# Minibinder design against an HNH nuclease domain-containing protein

The binder covers a surface of an HNH nuclease domain-containing protein formed by acidic, aromatic loop residues near the start of the target sequence and by its C-terminal tail. The binder is a 91-residue helical protein. All structures and outcomes here are computed, and no affinity has been measured.

Target: MRKHTKIYIKYFDYIADDFIPCEICNSKAVDIHHIKSRGMGGSNKDKIENLMAVCRKCHINYGDKKKHLDWLQKVHNKKIKEQSTRI

Starting binder: MTLEEQMDQILNDFEGDARKVLAEASKLTMKEVADRLQKLLDDLEAAVNKVASKDPSNKISNFARAIIMDGKILKHRVLRIVAERKAAAAQ

Predicted structure:
Amino acid sequence: MRKHTKIYIKYFDYIADDFIPCEICNSKAVDIHHIKSRGMGGSNKDKIENLMAVCRKCHINYGDKKKHLDWLQKVHNKKIKEQSTRI
Amino acid sequence: MTLEEQMDQILNDFEGDARKVLAEASKLTMKEVADRLQKLLDDLEAAVNKVASKDPSNKISNFARAIIMDGKILKHRVLRIVAERKAAAAQ
């Protein structure tokens, strides 16, 4: 299991081998997407604020596209906020 | 209310009930806590599936599945917290 996938699963307490919903459409996620890819100057991209579960369709439609960055971050920030208010 | 909003409310009600179980847990065995949480989770799943049956689209069925998964995660967390509290109290 990749390092950033482990970070995501641990933060949200997903049970091993269980269904992880795409944060956009709730179908089965196939990847833990970096919202901001590594660019000029580098960044710490393996933080939960930058790690978003996506299905293949949403990854193709919205992933790695500059015009969707702010929206993806907004969707993901909502999930982070929901997690922070739960038990 | 949309179907999604109804299912969100069902999850919120479940979390509230889970908080009540957590608040009473010092008076309960681990088995009693687990049994109460499982009953709450079964009720969540039944209520969510009833709402989702009104629109059998993939969008609604996926949302329902995600809500039920959130319920399972919350049950697991409460059990972990209670186990930790009981272990600490036994020291």

Initially, binder helix 3 runs along target D13, Y14, D18, F19, P21, N26 and S27, and joins helix 1 in contacting the tail at R86 and I87. Each mutant is made from, and compared with, the best design so far, called the working design.

Mutant 1. A66L sharply lowers predicted affinity. In helix 3, alanine rests against target P21 and N26, whereas leucine keeps only P21. Binder E15 and R19 also lose their hydrogen bonds to the tail, although R77 gains one. A bulky, branched side chain may fit poorly here and shift the binder.

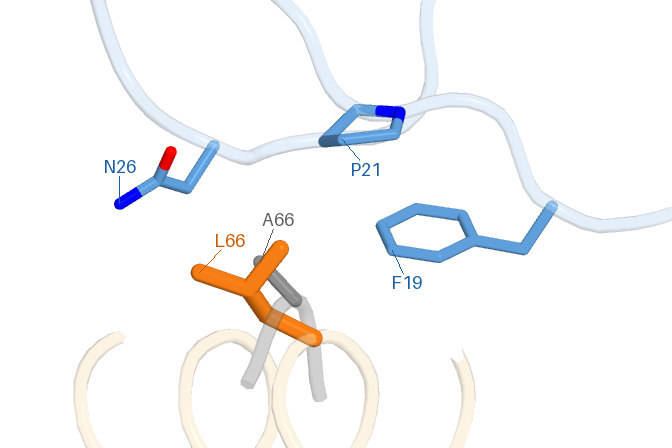
A66L beside target F19, P21 and N26, with the old side chain gray, the new one orange and target residues blue. Dashes in these pictures mark polar contacts in a single prediction; the description keeps to bonds found in a majority of the models.

Mutant 2. The predicted outcome for M69V is a gain. In helix 3, valine keeps methionine's contacts with target Y14 and F19 but leaves D18, and binder R77 adds a hydrogen bond to the target I87 backbone. A compact hydrophobic group may sit better against these aromatic residues. M69V enters the working design.

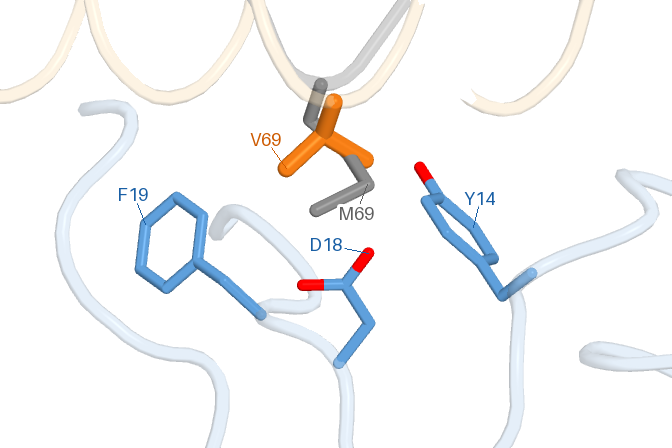
M69V with target Y14, D18 and F19.

Mutant 3. With D42N, modelled binding strength holds steady. Neither side chain at this helix 2 position makes lasting contact with the target, which probably explains why removing the charge matters little. The change is not kept.

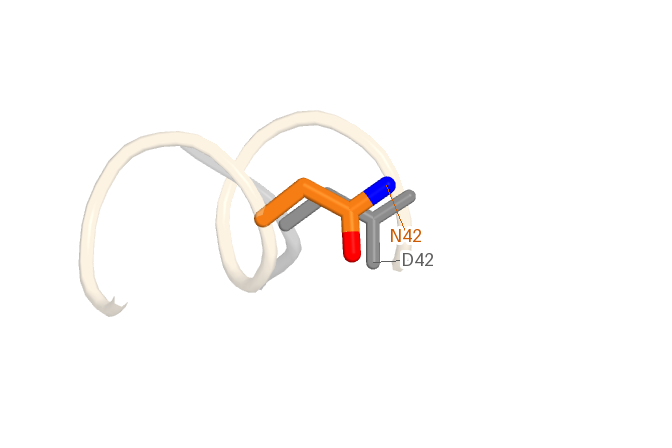
D42N, with no target residue near enough to draw.

Mutant 4. The predicted effect of R19Y is strongly detrimental. In helix 1, tyrosine still touches target I87 but lacks arginine's hydrogen bond to the T85 backbone, and neighboring binder E15 lets go of the tail. A rigid ring seems a poor substitute for a flexible, polar side chain here.

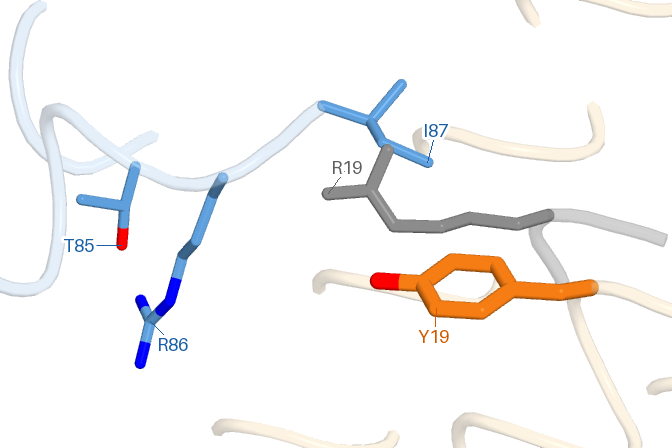
R19Y with target T85, R86 and I87.

Mutant 5. For K72H, computed binding falls below that of the working design. The helix 3 lysine only grazes target I15 and D18, and histidine has no steady contact. Binder R77 also loses its hydrogen bonds to target F12 and Q83. That indirect loss, or less positive charge near D18, could account for the decline.

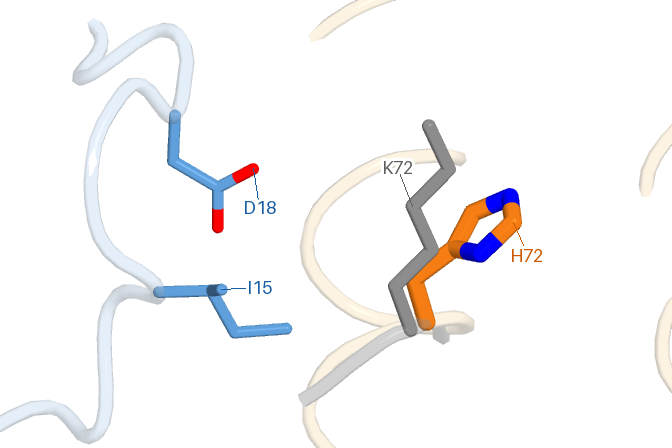
K72H with target I15 and D18.

Mutant 6. L74W is expected to leave the working design much the better binder. In helix 3, leucine lies against target R86, and tryptophan reaches I87 as well. Binder L22 and I81 gain contact with I87, and K72 pairs with target D18, but E15 loses its hold on the tail. The large ring may push the tail out of place.

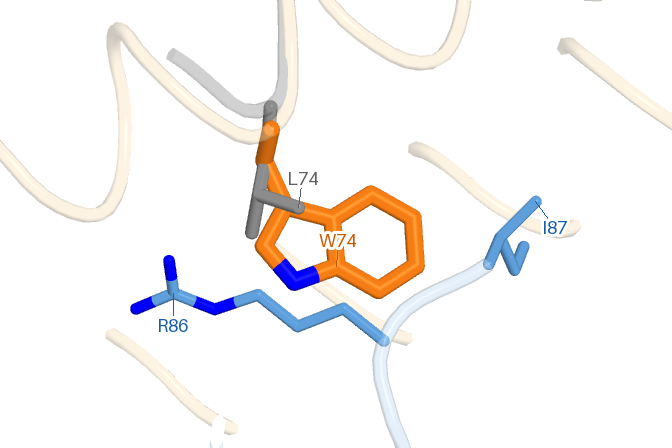
L74W with target R86 and I87.

Mutant 7. E15R brings a steep drop in predicted affinity. The helix 1 glutamate lies against target R86 and I87 and hydrogen-bonds to the I87 backbone, while arginine bonds only to the R86 backbone. Binder R77 also loses its backbone bonds to target F12 and I87. A long, positive side chain beside target R86 plausibly unsettles the tail.

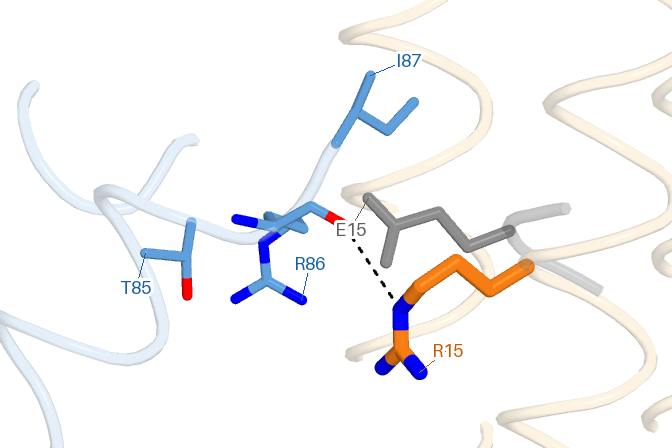
E15R with target T85, R86 and I87.

Mutant 8. Against the working design, H76R is a predicted gain. Histidine at this helix 3 position has no steady target contact. Arginine hydrogen-bonds to the target D13 backbone, lies against I15 and forms a salt bridge with D18, so its reach and charge appear to suit this acidic loop. Binder V69 meanwhile trades target F19 for D18. H76R joins M69V in the working design.

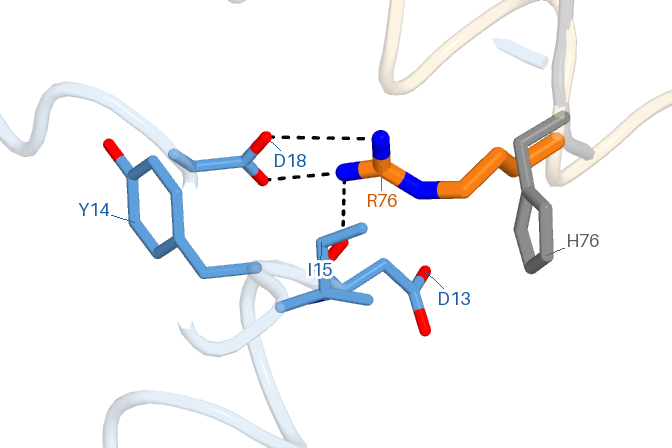
H76R with target D13, Y14, I15 and D18.

Mutant 9. Modelled binding persists at about the same strength with A66M. Alanine now touches only target P21, and methionine adds N26 to no clear benefit. Its unbranched, flexible chain may adapt where leucine cannot, so size alone does not explain mutant 1. Alanine stays.

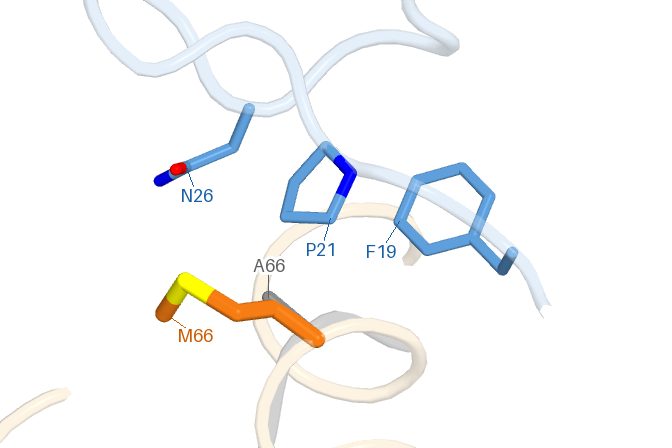
A66M with target F19, P21 and N26.

Mutant 10. I73V has a neutral effect on predicted binding. Both side chains rest on target D13 and Y14 from helix 3, suggesting that isoleucine's extra carbon adds little. The change is not kept.

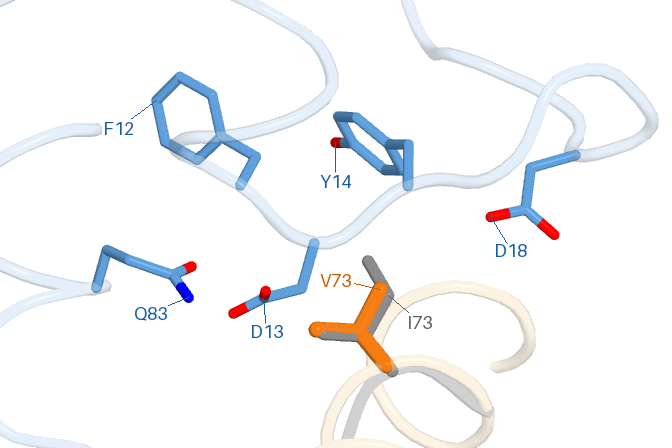
I73V with target F12, D13, Y14, D18 and Q83.

Mutant 11. For R65K, the computed result is parity with the working design. In helix 3, lysine lies against target F19 as arginine does, and either long, positive side chain seems adequate beside the ring. Arginine stays.

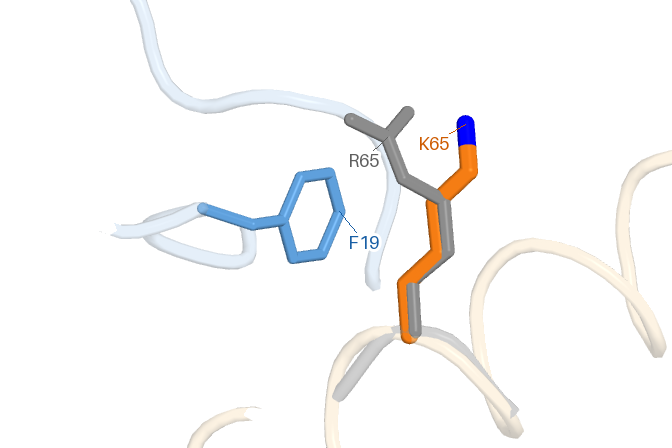
R65K with target F19.

Mutant 12. E5Q is expected to match the working design as a binder. This helix 1 position has no lasting target contact with either residue, consistent with its charge mattering little. The change is not kept.

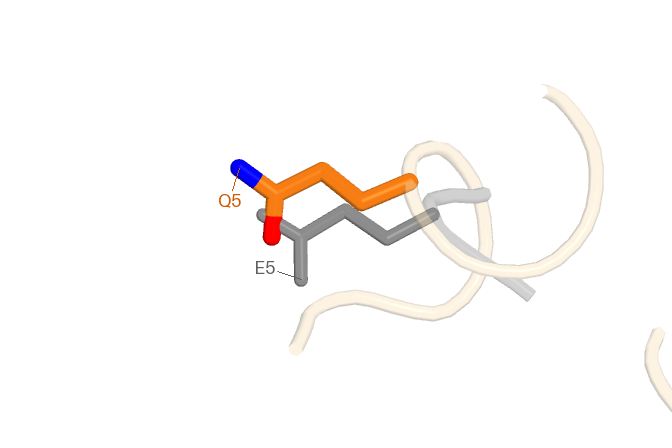
E5Q, with no target residue near enough to draw.

Mutant 13. E15V leaves predicted affinity about level. Valine touches target R86 but gives up glutamate's contact and hydrogen bond with I87. Binder R19 now bonds to the target T85 and R86 backbones, and L22 meets I87, which may compensate. Glutamate stays, though it appears replaceable.

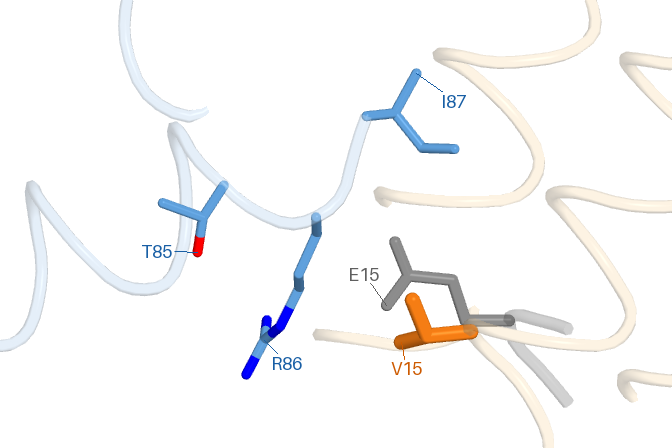
E15V with target T85, R86 and I87.

Mutant 14. The predicted outcome for R80K is a wash. Arginine in helix 3 forms a salt bridge with target D13, while lysine makes no steady contact. The bridge may be dispensable because binder R76 and R77 also engage D13. The change is not kept.

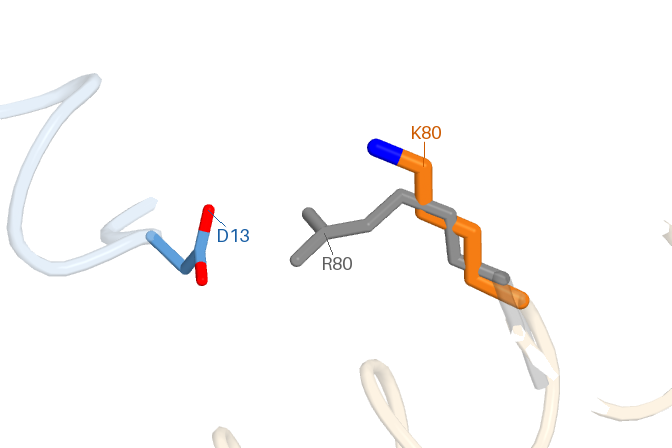
R80K with target D13.

Mutant 15. With I73Y, modelled binding strength is essentially unchanged. Tyrosine keeps target Y14, exchanges D13 for D18 and hydrogen-bonds to the F19 backbone. Binder V69 moves from target Y14 and D18 to F19, so gains and losses may cancel. Isoleucine stays.

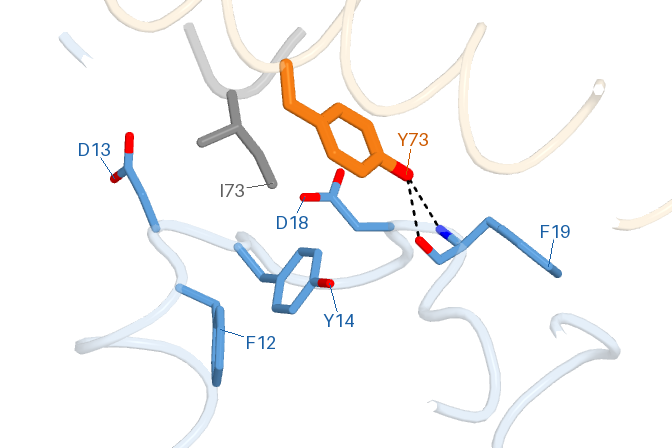
I73Y with target F12, D13, Y14, D18 and F19.

Mutant 16. R77E is severely detrimental to predicted binding. From helix 3, arginine forms a salt bridge with target D13 and hydrogen-bonds to Q83 and the F12 and I87 backbones, linking both parts of the site. The mutant cannot be placed reliably on the target, so its contacts are unknown. Glutamate cannot donate those bonds and would probably repel D13.

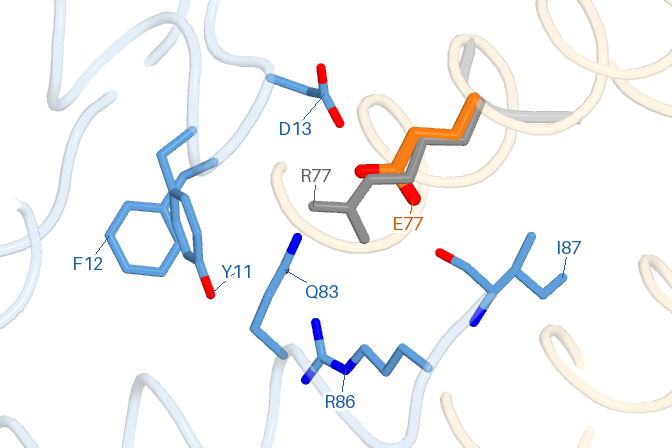
R77E laid onto the earlier design's pose, with target Y11, F12, D13, Q83, R86 and I87.

Mutant 17. R80M shows computed binding on a par with the working design. Methionine loses the salt bridge to target D13 and has no steady contact, while contacts around the tail rearrange. Together with R80K, this suggests the bridge contributes little. Arginine stays.

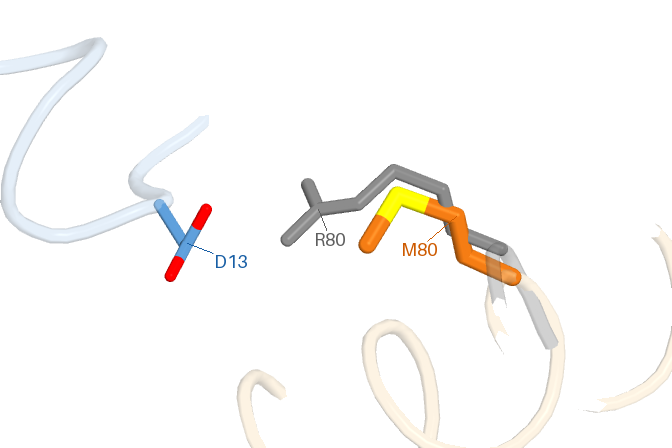
R80M with target D13.

Mutant 18. R19F is expected to bind far more weakly than the working design. Arginine here touches only target I87, and phenylalanine has no lasting contact. Binder D70 and L74 also lose target R86. Both aromatic replacements thus fare badly, and the T85 hydrogen bond cannot be the whole reason, since the working design now lacks it too.

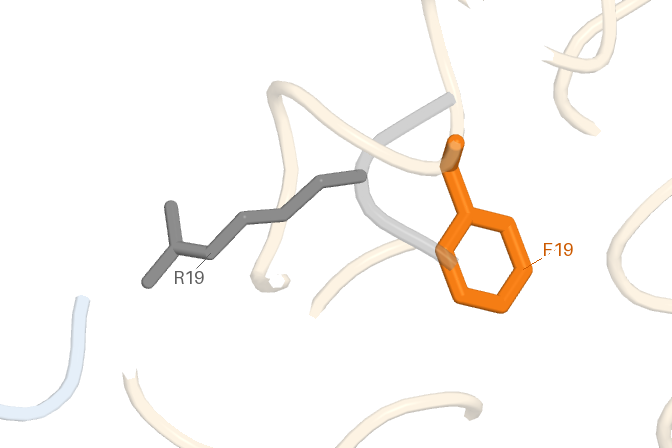
R19F, with the old binder laid onto the new pose and no target residue near enough to draw.

The best design overall carries M69V+H76R. It is predicted to bind far better than the starting binder, and its interface is modelled with confidence.

Final binder: MTLEEQMDQILNDFEGDARKVLAEASKLTMKEVADRLQKLLDDLEAAVNKVASKDPSNKISNFARAIIVDGKILKRRVLRIVAERKAAAAQ

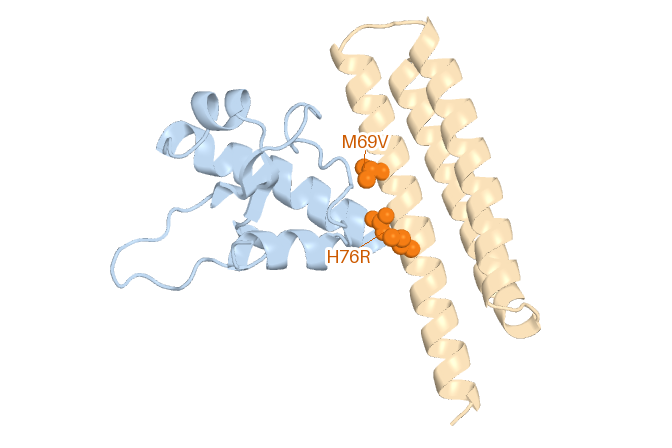
The final complex, with the target pale blue, the binder pale orange and side chains that differ from the start as orange spheres.

The predictions favor a binder that presents positive charge to the target's acidic loop while holding its tail. Binder R77 links target D13 to the tail, R76 reaches D13 and D18, and lysine is preferred to histidine at 72. Compact, hydrophobic V69 suits target Y14. Around target R86 and I87, the favored arrangement keeps arginine at binder 19, leucine at 74 and glutamate or valine at 15. Binder D70 pairs with target R86, but is never varied.

Binder positions 65, 73 and 80 tolerate the changes tried, as do 5 and 42 away from the interface, and 66 accepts alanine or methionine. The predictions argue against negative charge at 77, arginine at 15, leucine at 66 and aromatic rings at 19 or 74.